The starting design was a 118-residue nanobody set against a VapC family toxin from a type II toxin-antitoxin system of Xanthobacteraceae. Every structure and effect on binding described here was a computed estimate, and nothing was measured.

Target sequence: MTGFLLDTNVISELTRPDRNPRVVAFLDALEDGYVSVVTLHELAFGLERLQDGARRRALTEAVERFLALYSDRILSVHTPEAKAAAVLRAAQAQRGRGLHLADSLIAATALVHGLTLATRNTADFTGLGVALHDSFQA

Starting nanobody: EVQLQASGGGLVQPGGSLRLSCAASGIIFSEYVMSWYRQAPGKQREVVATINPGGRANYQDSVEGRFTISRDMAKNTVYLQMNSLKPEDTAVYFCNAFSLRSPAANYWGQGTQVTVSS

Predicted structure:
């Protein structure tokens, strides 16, 4: 059974009032989900950028409630992930493509753990050798 | 109107067991993530166990292997079976329900006191 690594944009969909019902259905049925520590960083950064106030607090609480579902399934970046990410970034640079560090670490985490990356931005990860799932389409 | 009624707390000796119940009304139970949280005096409220709509359970490290979350869909009730209780499990326990379908769908029950002491 192949598990899923949830990209930041899948989780951030839950902060939108007009959230995609296909993403909701995917997450409701998900048995083997994981979250990268890099995604935790990106979510926290996005929240910290908001003006302090009730909206920021409400969104922070909503994200924390969701992440509690995965408290045992947070994957850290260790040496294998870092080296794999470097290889991915170098290969994309040789093709004339920029691959941001965060995306490379997320893709590398999926590769190291044999996980399918659930993301909206499958085009950003095409050709990296990582299995992809577009949770926004079905 | 959504209501969550938690019960089953009490005084118990170390090593003992308790079963908490949370009866839910006013929600479509199969569409909610059900959770138990706890809060010890002077501490922040923390998640103890969750069960998602598909039935996957998740536990805080300190209770894994000792606590079991479960639900009865016919009775709209979620349970927390607490075994091998320790003094550090002493807290007020709260039932929570939230839905991934709506950002406003987050509801809390009243707490039930669990006290573990000799």
């Amino acid at each position: 059974m192949t598990g899923f690594l949830l990209d930041t944009n899948v989780i951030s969909e839950l902060t939108r009032p007009d959230r995609n019902p296909r993403v909701v259905a995917f997450l409701d049925a998900l048995e083997d989900g994981y979250v990268s520590v890099v995604t935790l960083h990106e979510l926290a950064f996005g929240l910290e950028r908001l003006q302090d106030g009730a909206r920021r607090r409400a969104l922070t609480e909503a994200v924390e409630r969701f992440l509690a579902l995965y408290s045992d399934r947070i994957l850290s970046v260790h040496t294998p992930e870092a080296k794999a990410a470097a290889v991915l970034r170098a290969a994309q640079a040789q093709r004339g493509r920029g691959l941001h560090l965060a995306d490379s670490l997320i893709a590398a985490t999926a590769l190291v753990h044999g996980l399918t990356l659930a993301t909206r931005n499958t085009a950003d990860f095409t050709g990296l050798g990582v299995a992809l799932h577009d949770s926004f389409q079905a | 109107e959504v209501q969550l009624q938690a019960s089953g707390g009490g005084l118990v000796q170390p090593g003992g067991s308790l079963r908490l119940s949370c009866a839910a009304s006013g929600i479509i139970f199969s569409e909610y993530v059900m959770s138990w949280y706890r809060q010890a005096p002077g501490k922040q409220r923390e998640v103890v166990a969750t069960i998602n709509p598909g039935g996957r359970a998740n536990y805080q490290d300190s209770v894994e292997g000792r606590f079991t979350i479960s639900r009865d869909m016919a009775k709209n009730t979620v349970y927390l079976q607490m075994n091998s209780l320790k003094p550090e499990d002493t807290a007020v326990y709260f039932c929570n329900a939230f839905s991934l379908r709506s950002p406003a769908a987050n509801y809390w029950g009243q707490g039930t006191q669990v006290t573990v002491s000799s």

Residues were numbered sequentially along each chain, not by an antibody scheme. In the binder's CDR3 loop, Leu100 sat against the target's hydrophobic Leu14, Leu27 and Phe66, and Arg101 formed a salt bridge with target Asp28. The binder's Val33, Thr50, Asn58 and Phe98 gathered around target Leu69. Each round began from the best design so far, called the parent sequence.

Round 1 tried Leu100Ala+Arg101Tyr in CDR3. Put simply, the pair was predicted to make the binder stick far less tightly. The parent had used these positions for hydrophobic packing, the salt bridge and a backbone hydrogen bond to target Arg19. The variant could not be placed reliably, perhaps because alanine was too small for the patch and tyrosine carried no charge.

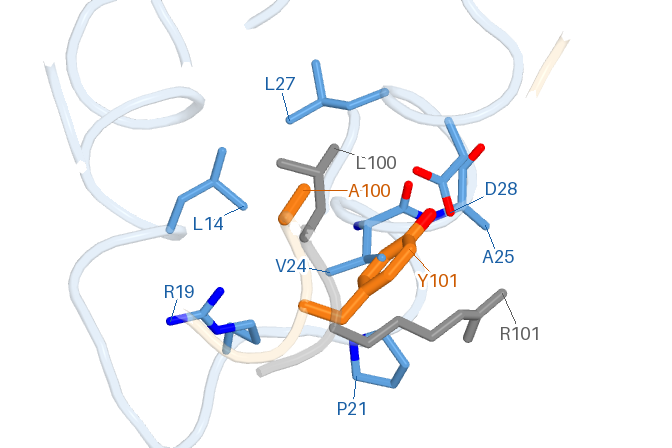
Leu100Ala+Arg101Tyr laid onto the parent's pose, with old side chains gray, new ones orange and target residues, including Leu14, Leu27 and Asp28, blue. Throughout, dashed lines are the polar contacts of just the one model drawn; only those that persist from model to model count as bonds in the text.

In round 2 the binder was altered by Arg101Tyr alone. Its predicted grip was greatly loosened, and no dependable pose emerged. Replacing the arginine was therefore damaging enough by itself, probably because a neutral ring could not pair with the carboxylate of target Asp28 as arginine had.

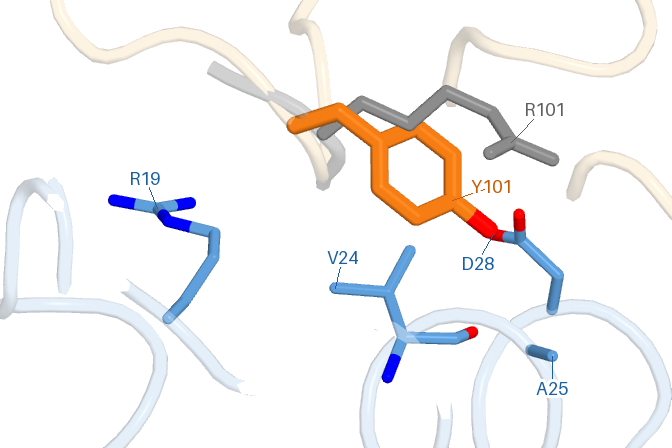
Arg101Tyr laid onto the parent's pose, near target Arg19, Val24 and Asp28.

For round 3, the model suggested that Ala104Leu in CDR3 left recognition of the target about the same. Alanine had made no lasting contact, whereas leucine reached target Leu59. The hydrogen bond to target Arg19 also passed from the backbone of binder Leu100 to that of Arg101. The extra packing brought no clear benefit, and the parent sequence stayed.

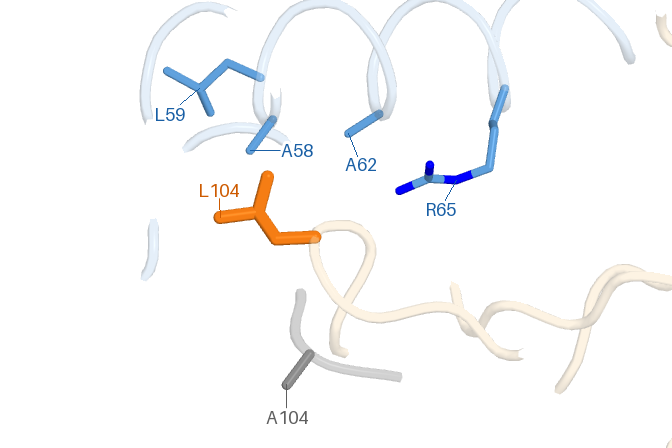
Ala104Leu near target Leu59 and Ala62, with the old binder laid onto the new pose.

The binder bearing Leu100Asn+Arg101Val, in round 4, was predicted to fall far below the parent sequence. Its position on the target was uncertain. Asparagine offered a polar amide to a hydrophobic patch, and valine could form no salt bridge, so either might have been responsible.

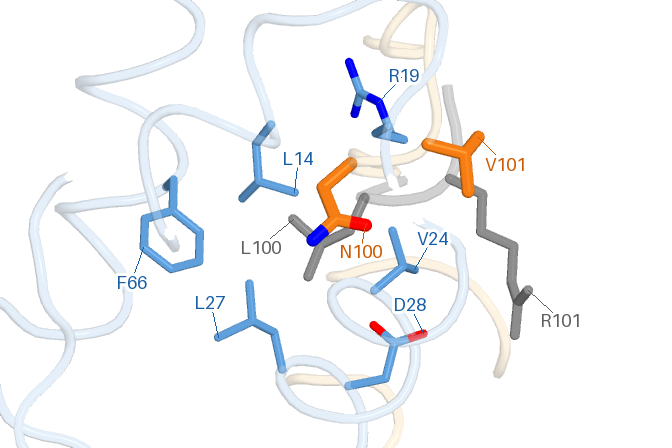
Leu100Asn+Arg101Val laid onto the parent's pose, near target Leu14, Asp28 and Phe66.

Looked at Leu100Thr+Arg101Gly in round 5. Predicted call: much reduced binding, with no trustworthy pose. Threonine probably covered less of the target's hydrophobic patch than leucine, while glycine removed the partner of target Asp28 and may have slackened the loop.

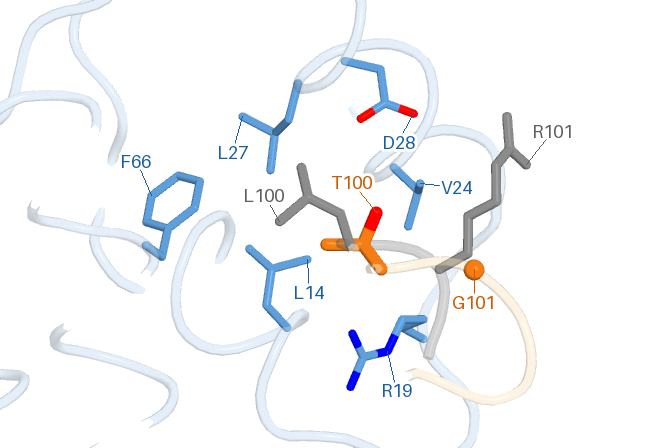
Leu100Thr+Arg101Gly laid onto the parent's pose, near target Leu27, Asp28 and Phe66.

Round 6 moved along CDR3 to Ser102Asp+Pro103Arg. In short, this binder was expected to stick far less tightly. Serine had only grazed target Arg19, while proline had rested against it. No reliable new contacts could be read, but losing the rigid proline or bringing a positive charge near that arginine were both plausible causes.

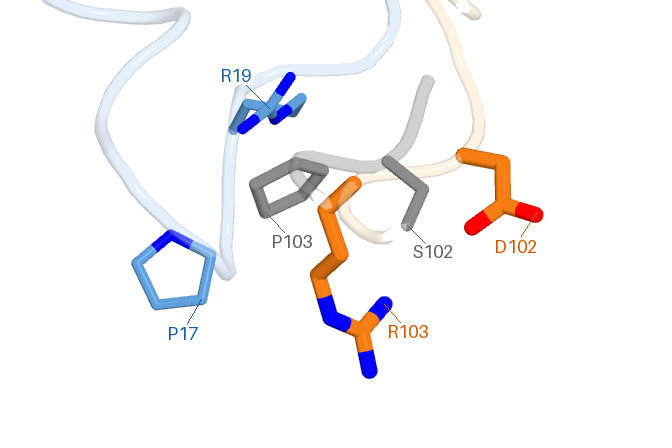
Ser102Asp+Pro103Arg laid onto the parent's pose, beside target Pro17 and Arg19.

In round 7 the single change was Pro103Glu. The modelled grip weakened sharply, and the binder found no convincing placement. Glutamate might have complemented target Arg19, yet variants with either charge here had now fared badly. This suggested that proline's packing or its hold on loop shape mattered more than charge.

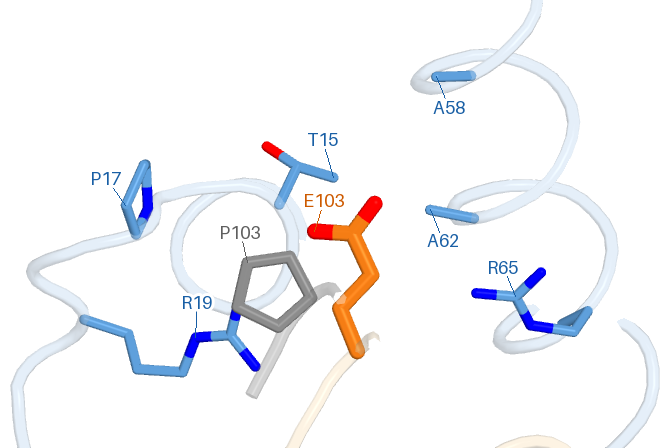
Pro103Glu with target Pro17, Arg19 and Arg65.

In round 8 the model suggested that Ala104Leu+Asn106Ser enhanced recognition of the target. Leucine again reached target Leu59. Binder Asn106 had only leaned on target Arg65, whereas the smaller serine also formed a hydrogen bond with it. Since Ala104Leu alone had been neutral, the serine appeared to make the difference, though it might have needed the leucine. Both changes entered the parent sequence.

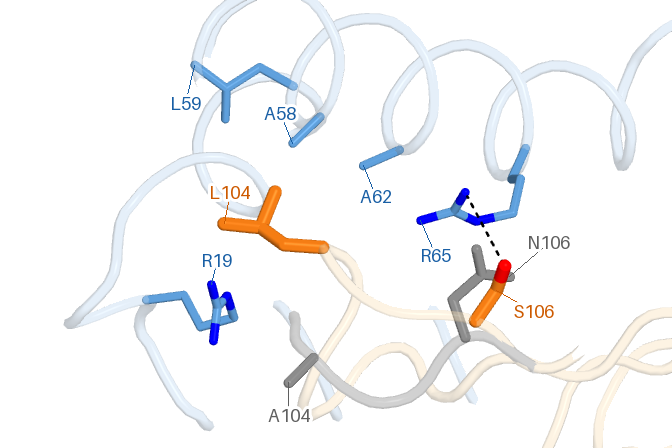
Ala104Leu+Asn106Ser near target Leu59 and Arg65, with the old binder laid onto the new pose.

The round 9 binder, bearing Asn58Asp+Ala105Gly, badly underperformed the new parent in the prediction and had no settled pose. In CDR2, Asn58 had touched target Leu69 and hydrogen-bonded to target Ser71 and the Ala68 backbone. In CDR3, Ala105 had merely brushed target Arg65. Aspartate lacked the amide's hydrogen bond donor and brought negative charge near target Asp72, although glycine's flexibility could also have contributed.

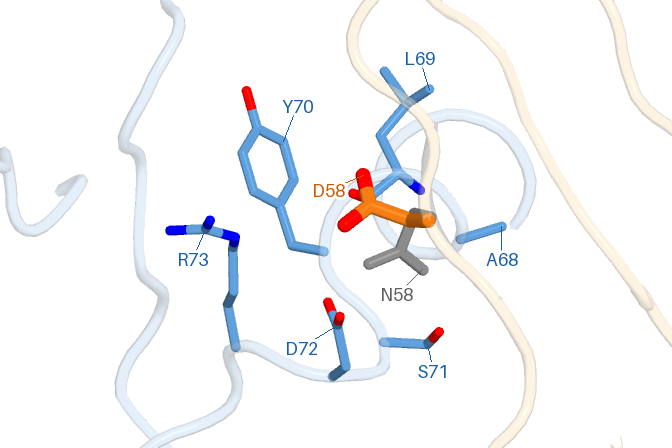
Asn58Asp laid onto the parent's pose, near target Ala68, Ser71 and Asp72.

Looked at Ala105Tyr in round 10. Predicted call: essentially no effect on binding. Like alanine, the large ring hardly met target Arg65, suggesting a position at the edge of the interface. Binder Arg56 lost its contacts with target Glu31 at no evident cost. The change was not kept.

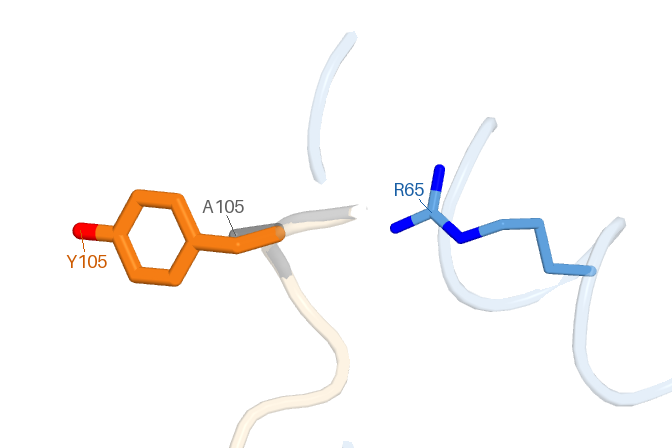
Ala105Tyr beside target Arg65.

Round 11 tested Asn58Ile. Put simply, it was predicted to make the binder hold far less tightly, and no reliable pose was found. Isoleucine was similar in size to asparagine, but its side chain could not hydrogen-bond to target Ala68 or Ser71. Together with the aspartate variant, this pointed to a need for a neutral, polar amide.

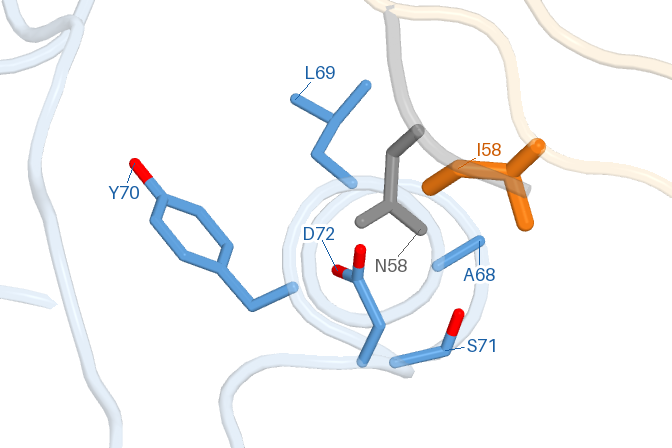
Asn58Ile with target Ala68, Leu69 and Ser71.

In round 12 the binder was altered by Val33Tyr in CDR1, and its computed grip tightened. Valine had touched only target Leu69. Tyrosine kept that contact and reached across to hydrogen-bond with target Asp28 and the backbone of Leu27 and Asp28. Binder Asn52 and Pro53 also gained contacts around that spot. A ring tipped with a hydroxyl seemed well suited to spanning the hydrophobic and polar surfaces, and it joined the parent sequence.

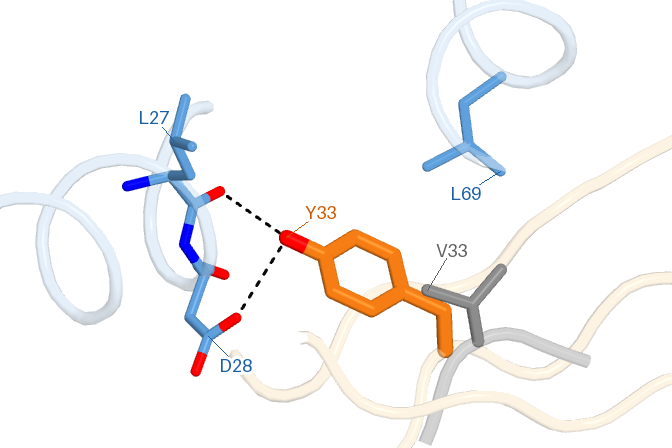
Val33Tyr with target Leu27, Asp28 and Leu69.

For round 13, the model suggested that Tyr33Gln+Arg101His severely hindered recognition. Glutamine still touched target Leu69 and bonded to the backbone of target Arg65, but the tyrosine's links to Leu27 and Asp28 were gone. Histidine stayed against target Val24, with a hydrogen bond to Asp28 in place of the salt bridge. Binder Asn52 and Pro53 lost their recent gains. Both changes seemed to weaken the hold around target Asp28, and their shares could not be separated.

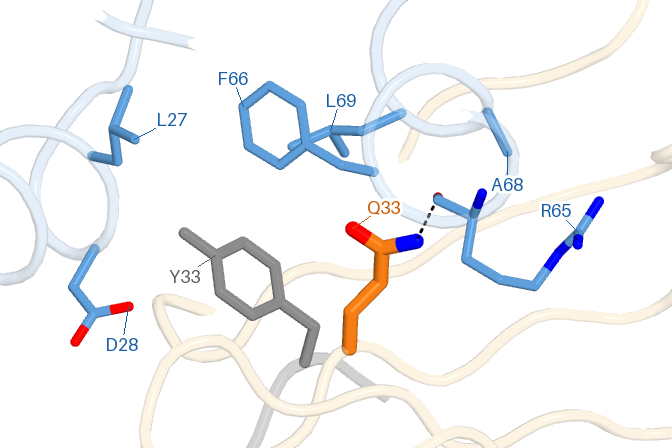
Tyr33Gln with target Leu27, Asp28, Arg65 and Leu69.

The binder bearing Phe98Val, in round 14, was computed to perform far worse than the parent sequence. This CDR3 ring had lain against target Arg65 and Leu69. The variant could not be positioned with any certainty, presumably because valine was too short to cover that stretch of helix.

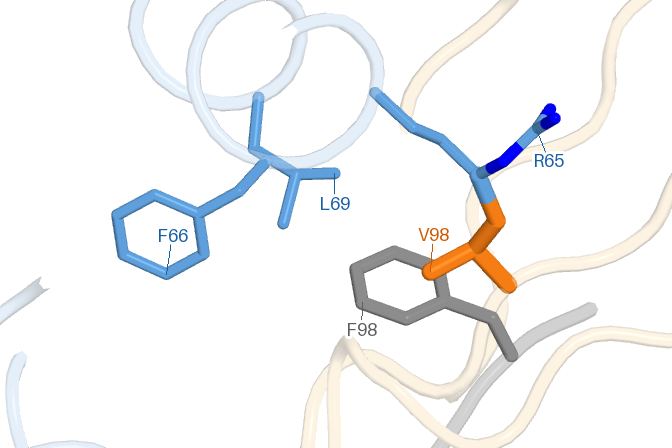
Phe98Val with target Arg65, Phe66 and Leu69.

Looked at Thr50Gly in CDR2 in round 15. Predicted call: enhanced binding. Threonine had pressed against target Leu69, whereas glycine scarcely reached it and binder Asn58 gained packing there. Binder Arg56 also came near the like-charged target Arg73. The contacts did not clearly explain the gain, though removing the side chain may have let its neighbours settle. The change was kept.

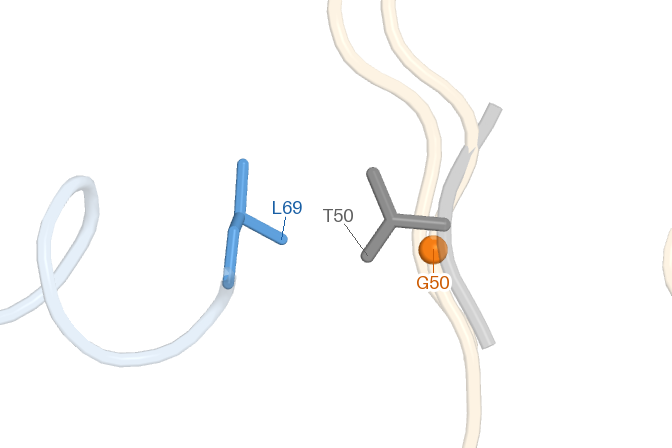
Thr50Gly beside target Leu69.

The best design carried Val33Tyr+Thr50Gly+Ala104Leu+Asn106Ser. It was predicted to bind far better than the start, with a confidently modelled interface.

Final sequence: EVQLQASGGGLVQPGGSLRLSCAASGIIFSEYYMSWYRQAPGKQREVVAGINPGGRANYQDSVEGRFTISRDMAKNTVYLQMNSLKPEDTAVYFCNAFSLRSPLASYWGQGTQVTVSS

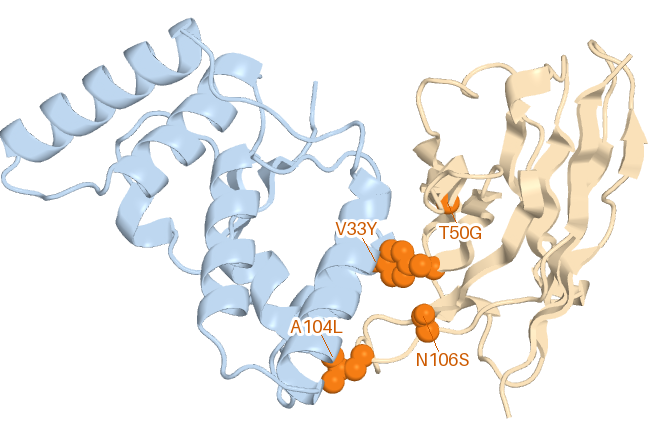
The final complex, with the target pale blue, the binder pale orange and side chains that differ from the start as orange spheres.

Overall, the predictions favored a binder that held target Asp28 with both a positive Arg101 and a hydrogen-bonding Tyr33, covered target Arg65 and Leu69 with an aromatic Phe98, and kept a neutral amide at binder position 58 and proline at 103. Binder Leu100 suited the hydrophobic patch of target Leu14, Leu27 and Phe66, although it was never changed alone. The predictions also favored glycine at binder position 50 and a small hydroxyl side chain at 106, alongside leucine at 104. Added bulk at 104 or 105 achieved little by itself. The changes they argued against were removing the charge at 101, shrinking the ring at 98, putting a charge in place of the proline, and making position 58 acidic or hydrophobic.